Nanobody mutations at the sheet and tail of ThiS

The nanobody covered a largely hydrophobic surface of the bacterial thiamine biosynthesis protein ThiS, made up of beta strands, an adjoining loop, a helical proline and the C-terminal tail. All structures and outcomes described here were computed, and none came from a binding experiment.

Target sequence: MPTATIKLYSVLAQHLPPGAEKNTAPLQIDAATTVGGLIGSLNLPPQHCHLVLLNGVFVPPDARGSTPVRDGDALAIWPPVAGG

Starting nanobody: QVQLVESGGGLVQAGGSLRLSCAASGFTISDNMNAWFRRAPGKEREFVAAIMPGSDNTFYTDSVKGRFTISRDHAKNTVSLQMNSLRPEDTAVYYCATLFSSSLEMYWGQGTRVTVSA

Here is the predicted structure of the unmutated complex.
Amino acid sequence: MPTATIKLYSVLAQHLPPGAEKNTAPLQIDAATTVGGLIGSLNLPPQHCHLVLLNGVFVPPDARGSTPVRDGDALAIWPPVAGG
Amino acid sequence: QVQLVESGGGLVQAGGSLRLSCAASGFTISDNMNAWFRRAPGKEREFVAAIMPGSDNTFYTDSVKGRFTISRDHAKNTVSLQMNSLRPEDTAVYYCATLFSSSLEMYWGQGTRVTVSA
Repeated sequence: MPTATIKLYSVLAQHLPPGAEKNTAPLQIDAATTVGGLIGSLNLPPQHCHLVLLNGVFVPPDARGSTPVRDGDALAIWPPVAGG
Repeated sequence: QVQLVESGGGLVQAGGSLRLSCAASGFTISDNMNAWFRRAPGKEREFVAAIMPGSDNTFYTDSVKGRFTISRDHAKNTVSLQMNSLRPEDTAVYYCATLFSSSLEMYWGQGTRVTVSA
């Protein structure tokens, strides 16, 4: 099964799927999965998806809907606020 | 006018140290998330370190944890990257970046070259 690893920081961690450890969880993906698609399916507030890294590479907001996520990829997302 | 200017790059032997500095003008650096990225030849810019506004929580890519320290100086309006125990694989152009809280736009400096020789 194709899977990616998602890591969600601060207030975003409340949106992690079951099985999360240390702010990290595996996600099942398919050939159509994009960064923006995962943000939507996890119900992440778009304004809280501030720093978005795919395999350490920044994904700007206008590229998220067209950036594919593939087997073995790591997606990390931080919110803009420091309080969490 | 928003501007980020990196300095402090150079040639250093493996095991050595360098301190990179990023001077911001046109905005207050501590109000925003600040980061360092690097680009090795033939690769995309990759995340190195970030520091959050307010709380100053820091985050690092795994390969630099324990060796690199990101910090800010509010009085000088600068972000710094202290790089210790340097390795040849740290060779890259290092970019300062600010991710503005209101717009989600990443603003980049021009980069400073770091070369680590064996």

In the starting model, the binder's framework residues Phe37, Glu44 and Phe47 lay over target Leu53, Gly56, Val57 and Phe58. Met33 in CDR1 met target His50 and Leu51. In CDR2, Met52 rested on target Val81 and Ala82, and Phe59 on target Tyr9 and Trp78. The CDR3 residues Leu99, Leu104 and Met106 together covered target His50, Leu51, Phe58 and Pro61. Every mutation was made in the binder, on the best design so far, called the parent sequence.

1. Proline 53 to alanine and glycine 54 to asparagine in CDR2, with phenylalanine 100 to leucine in CDR3, were neither favored nor disfavored by the calculation. Ala53 grazed target Pro80, as the proline had, and also Val81 and Ala82. Position 54 still had no lasting contact, and position 100 only brushed target His50. These positions seemed peripheral, and the parent sequence was kept.

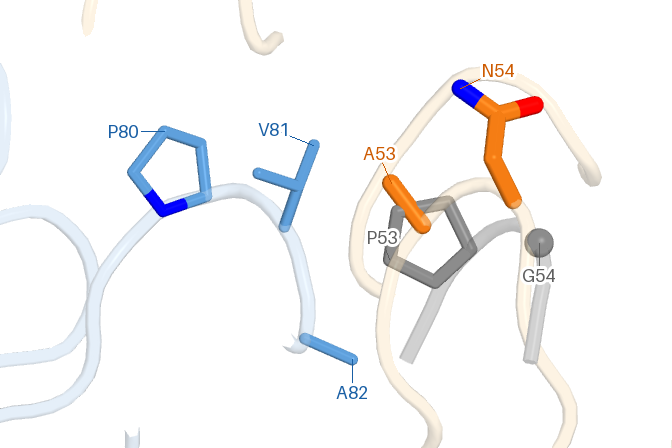
Proline 53 to alanine and glycine 54 to asparagine near target Pro80, Val81 and Ala82, with old side chains gray, new ones orange and target residues blue. Here and below, any dashes link polar atoms that lie close in one sampled model; the text goes by what most predictions agree on, which may be fewer bonds.

2. The calculation disfavored proline 53 to lysine combined with methionine 106 to tryptophan. Pro53 had skimmed target Pro80, and Met106 had rested against target Phe58. The mutant could not be placed reliably, so contacts could not show whether the added charge or the added bulk was responsible.

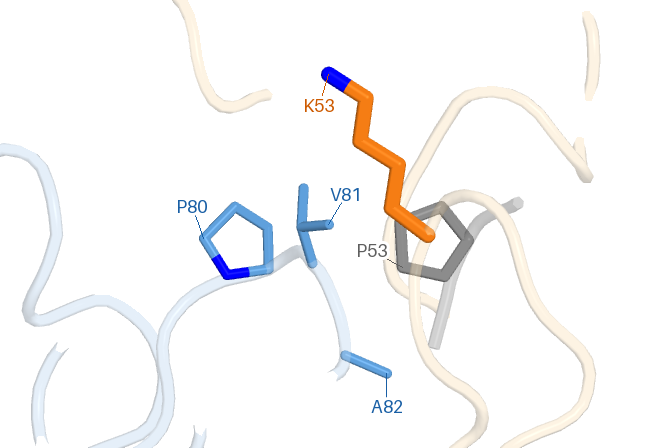
Proline 53 to lysine beside target Pro80, Val81 and Ala82.

3. Methionine 52 to phenylalanine, serine 101 to tyrosine and leucine 104 to isoleucine were strongly favored, and this mutant became the parent sequence. Phe52 kept target Ala82 and exchanged Val81 for Leu51 and Trp78. In CDR3, Tyr101 settled against target Pro80, which serine had hardly reached, while Ile104 retained target His50 and Pro61. Aromatic rings plausibly suited the tryptophan and proline surfaces, outweighing a lost backbone hydrogen bond from Leu99 to target His50, although no single mutation could be credited.

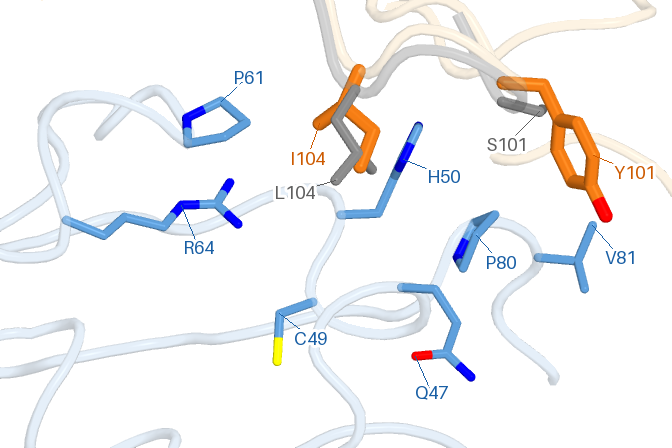
Leucine 104 to isoleucine and serine 101 to tyrosine, with target His50, Pro61 and Pro80.

4. Leucine 99 to aspartate with tyrosine 101 to lysine was strongly disfavored. Asp99 hydrogen-bonded to target His50 but gave up the leucine's contacts with target Leu51 and Phe58, and Lys101 lost the packing against target Pro80. Two charged groups probably made poor replacements for side chains that had covered nonpolar surface.

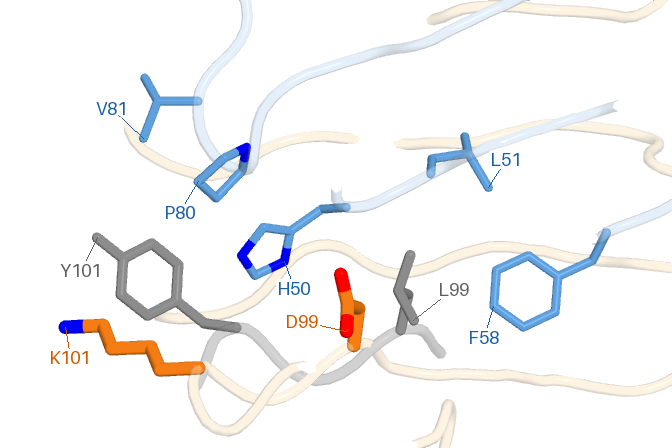
Leucine 99 to aspartate and tyrosine 101 to lysine, with target His50, Leu51, Phe58 and Pro80.

5. A mutant carrying proline 53 to alanine, phenylalanine 100 to leucine and tyrosine 101 to serine was disfavored. The backbones of Leu99 and Leu100 gained hydrogen bonds to target His50, but Ile104 came away from that histidine and Ser101 only grazed target Pro80. Because the first two mutations had been tolerated in mutant 1, removal of the tyrosine ring was the likeliest cause.

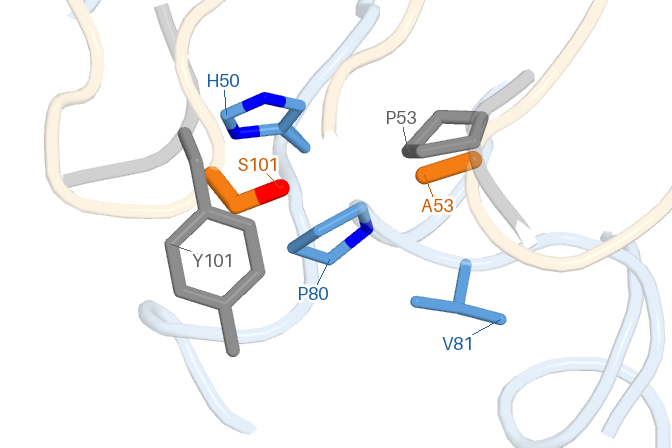
Tyrosine 101 to serine and proline 53 to alanine near target His50, Pro80 and Val81.

6. The calculation strongly disfavored proline 53 to alanine, asparagine 57 to proline and tyrosine 101 to serine. In CDR2, Asn57 had hydrogen-bonded to the backbone of target Ala82 and Gly83, whereas Pro57 simply lay against Gly83. Packing on target Pro80 faded again, and the binder shifted. Proline may have added to the cost by constraining the CDR2 backbone.

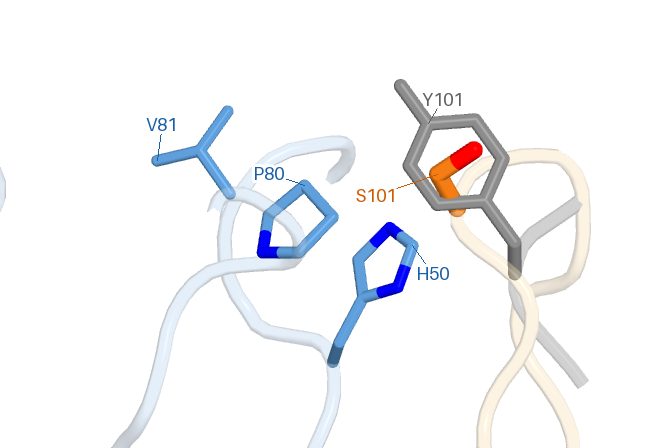
Tyrosine 101 to serine beside target His50, Pro80 and Val81.

7. Phenylalanine 59 to isoleucine, leucine 99 to glutamine and isoleucine 104 to tyrosine came out about level with the parent sequence, which was retained. Ile59 held target Trp78 but lost Tyr9 and Ala82. Gln99 lost target Leu51 while hydrogen-bonding to the side chain and backbone of His50, and Tyr104 left target Pro61 to bond with the backbone of target Gln47. The new polar contacts may have offset the lost packing.

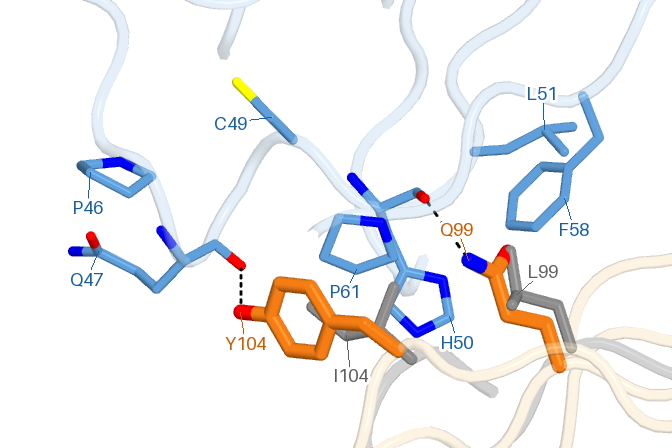
Isoleucine 104 to tyrosine and leucine 99 to glutamine, with target Gln47, His50, Phe58 and Pro61.

8. Together, phenylalanine 52 to arginine, asparagine 57 to serine and phenylalanine 59 to leucine were strongly disfavored. The two rings had shared target Trp78 and Ala82, and Asn57 had bonded to the tail backbone. No dependable model of the complex emerged, so a mismatch between arginine and this hydrophobic patch remained a conjecture.

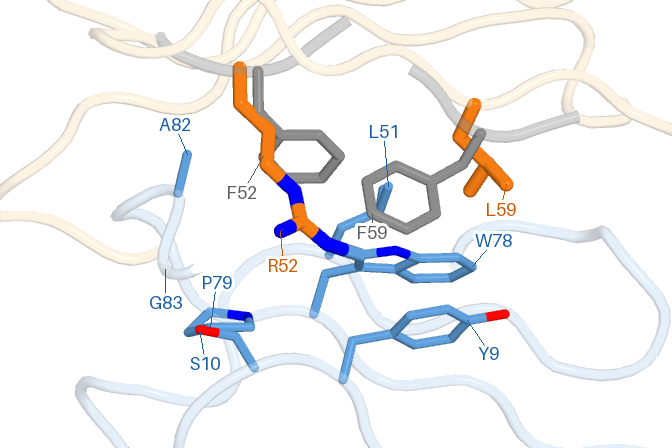
Phenylalanine 52 to arginine and phenylalanine 59 to leucine near target Tyr9, Trp78 and Ala82.

9. Methionine 33 to isoleucine and serine 103 to threonine were favored by the calculation, and both entered the parent sequence. Position 33 moved its packing from target Leu51 to His50, and Phe52 picked up target Val81. Position 103 in CDR3 had no persistent contact before or after, which hinted that the branched isoleucine mattered more, though it was not tested alone.

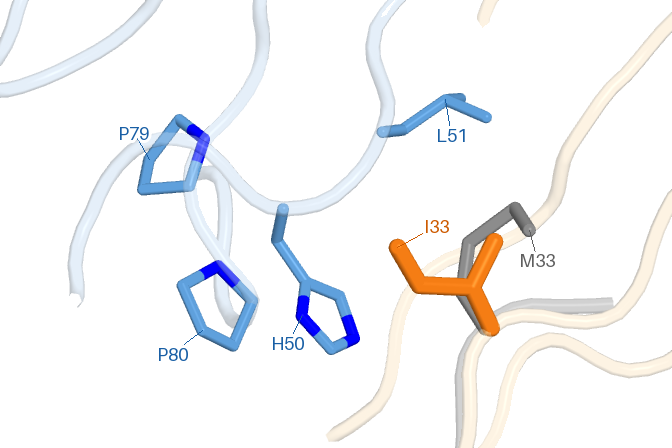
Methionine 33 to isoleucine beside target His50, Leu51 and Pro80.

10. The mutant with phenylalanine 52 to valine, asparagine 57 to serine and isoleucine 104 to histidine was strongly disfavored. Phe52 had covered target Trp78, Val81 and Ala82, Asn57 had bonded to target Ala82, and Ile104 had spanned target His50 and Pro61. Valine may have been too short to replace the ring, but the binder's placement was too uncertain to tell.

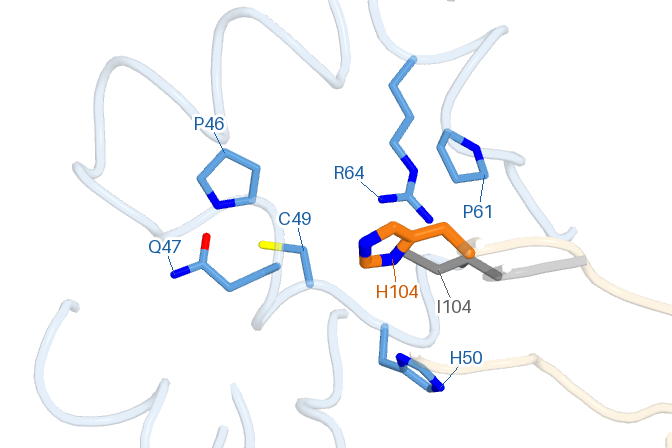
Isoleucine 104 to histidine near target Gln47, His50 and Pro61.

11. Phenylalanine 52 to methionine, asparagine 57 to proline and phenylalanine 100 to leucine were heavily disfavored. Met52 reached the same target residues as the ring, and the Leu100 backbone gained a hydrogen bond to target His50, but Pro57 could not donate the asparagine's bond to target Ala82. The contacts hardly explained so large a drop. As in mutant 6, proline may have strained the loop.

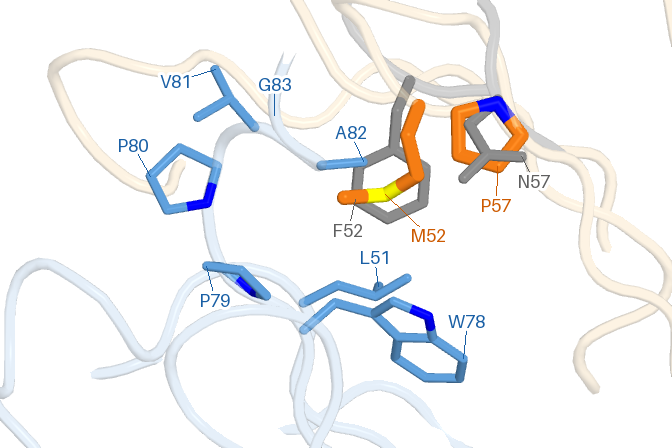
Phenylalanine 52 to methionine and asparagine 57 to proline, with target Trp78, Val81 and Ala82.

12. The calculation strongly disfavored isoleucine 33 to proline, phenylalanine 100 to glycine and tyrosine 101 to threonine. Pro33 made only glancing contact with target His50, Thr101 lost target Pro80, and Phe52 lost target Val81 as the binder moved. Smaller side chains and altered backbone flexibility probably both loosened the fit.

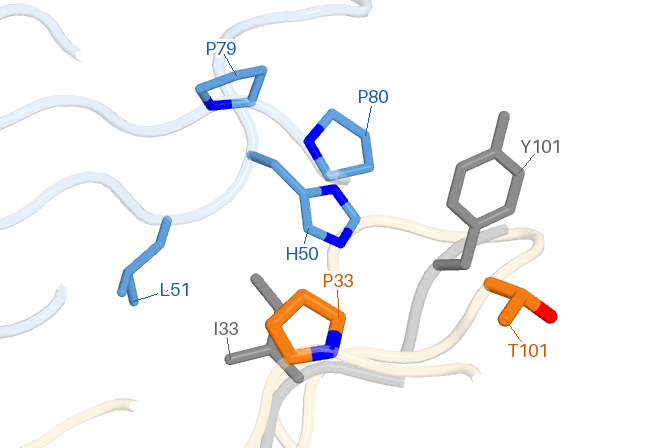
Isoleucine 33 to proline and tyrosine 101 to threonine near target His50, Leu51 and Pro80.

13. Aspartate 31 to arginine, asparagine 57 to threonine and isoleucine 104 to glycine were favored, giving a new parent sequence. Position 31 in CDR1 had no stable contact in either form. Thr57 gave up the hydrogen bond to target Ala82, and Gly104 only skimmed target His50, Phe58 and Pro61. The contacts did not account for the gain, but they suggested that the Asn57 bond and the Ile104 packing were dispensable.

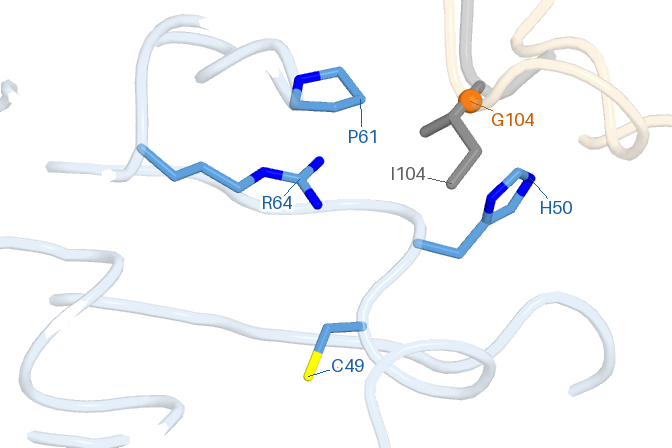
Isoleucine 104 to glycine beside target His50, Pro61 and Arg64.

14. Threonine 57 to valine with tyrosine 101 to phenylalanine made no appreciable difference, and the parent sequence stood. Val57 brushed target Ala82 and Gly83 as threonine had, and Phe101 stayed against target Pro80. Each mutation removed a hydroxyl, so the ring appeared to be the useful part of Tyr101.

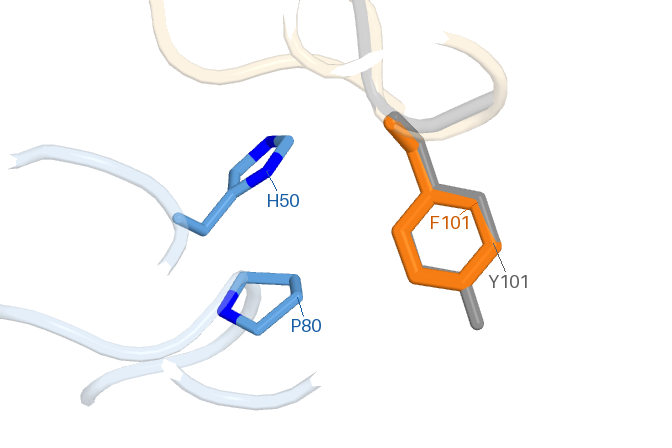
Tyrosine 101 to phenylalanine with target His50 and Pro80.

15. Phenylalanine 52 to asparagine and tyrosine 101 to aspartate were strongly disfavored by the calculation. The two rings had covered target Trp78, Pro80, Val81 and Ala82, and the mutant found no convincing orientation on ThiS. Short polar side chains presumably offered too little to this nonpolar stretch.

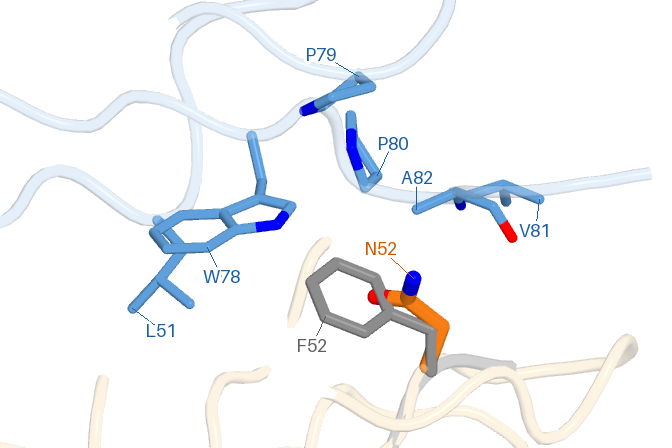
Phenylalanine 52 to asparagine, laid onto the parent's pose, near target Trp78, Val81 and Ala82.

16. The combination of isoleucine 33 to serine, serine 55 to glycine and threonine 103 to serine was disfavored. Ser33 scarcely reached target His50, Gly55 in CDR2 lost a faint contact with the tail, and position 103 still grazed target Pro61. Phe52 traded target Val81 for Leu51, and Thr57 settled against target Ala82. Lost bulk at position 33 was a plausible cause.

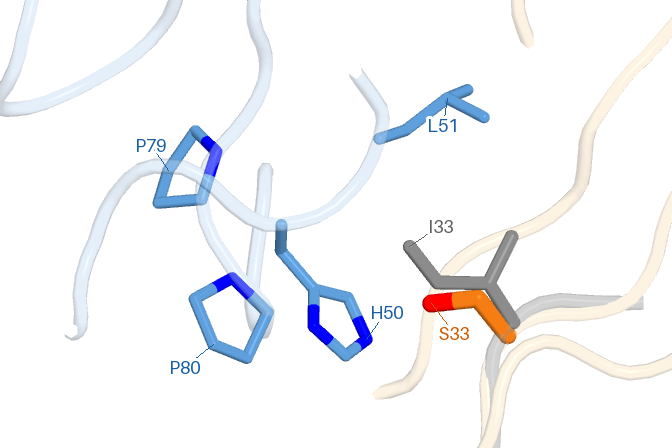
Isoleucine 33 to serine beside target His50, Leu51 and Pro80.

17. Isoleucine 33 to leucine, phenylalanine 52 to tyrosine and glycine 104 to aspartate were strongly disfavored. Leu33 met target Leu51 in place of His50. Tyr52 kept the ring's contacts, adding target Pro80 and a hydrogen bond to the backbone of target Pro79, while Asp104 bonded to target His50 and lay against Pro61. The added contacts did not explain the result, though stripping water from a hydroxyl and a carboxylate may have cost more than the bonds returned.

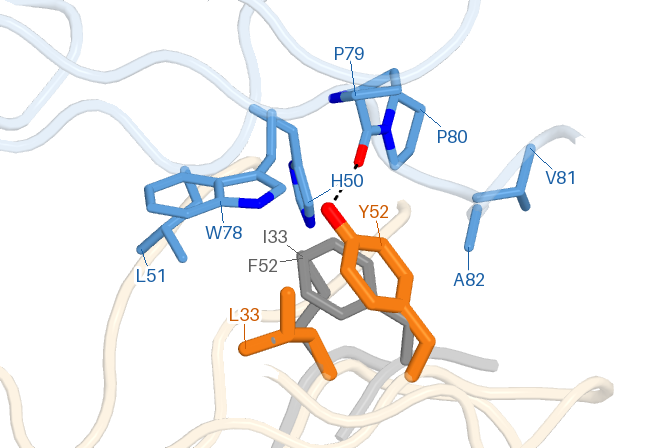
Phenylalanine 52 to tyrosine and isoleucine 33 to leucine, with target Leu51, Trp78, Pro79 and Pro80.

18. The calculation strongly disfavored phenylalanine 52 to leucine, phenylalanine 59 to tryptophan and leucine 99 to tryptophan. Both phenylalanines had met target Trp78 and Ala82, and Leu99 had covered target His50, Leu51 and Phe58. The mutant gave no trustworthy arrangement to inspect. Since all three replacements were hydrophobic, size and shape probably mattered as well.

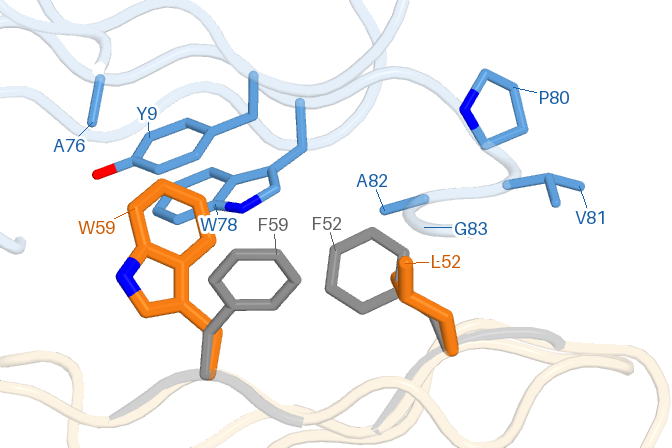
Phenylalanine 52 to leucine and phenylalanine 59 to tryptophan, laid onto the parent's pose, near target Tyr9, Trp78 and Ala82.

The best design was mutant 13, which also carried the mutations of mutants 3 and 9. It differed from the start at Arg31, Ile33, Phe52, Thr57, Tyr101, Thr103 and Gly104. The calculation strongly favored it over the starting nanobody and modelled its interface with confidence.

Final nanobody: QVQLVESGGGLVQAGGSLRLSCAASGFTISRNINAWFRRAPGKEREFVAAIFPGSDTTFYTDSVKGRFTISRDHAKNTVSLQMNSLRPEDTAVYYCATLFYSTGEMYWGQGTRVTVSA

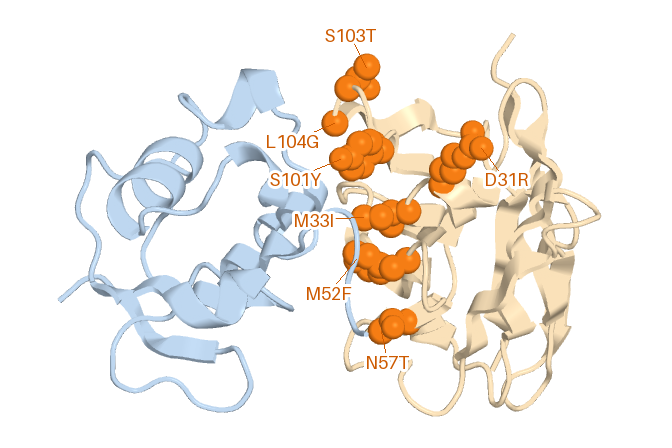
The whole final complex, with the target pale blue, the binder pale orange and side chains that differ from the start as orange spheres.

Overall, the predictions favored closely fitting hydrophobic cover of the ThiS sheet and tail. This meant phenylalanine at binder position 52 against target Trp78, Val81 and Ala82, tyrosine or phenylalanine at 101 against target Pro80, and isoleucine at 33 against target His50. Binder Phe59 covered target Tyr9, Trp78 and Ala82, and binder Leu99 covered target His50, Leu51 and Phe58, although isoleucine and glutamine, respectively, were tolerated there alongside Tyr104. Binder Phe37, Glu44, Phe47 and Met106 held the region from target Leu53 to Phe58, including a backbone hydrogen bond between Phe47 and target Gly56. Threonine or valine served at binder position 57, and glycine sufficed at 104.

The predictions disfavored every mutant that replaced Phe52, removed the ring at 101, put proline at 33 or 57, or put aspartate or tryptophan at 99. Extra hydrogen bonds to target His50 were no reliable route to better predicted binding. Because mutations always came in groups, each of these single-position preferences remained an inference.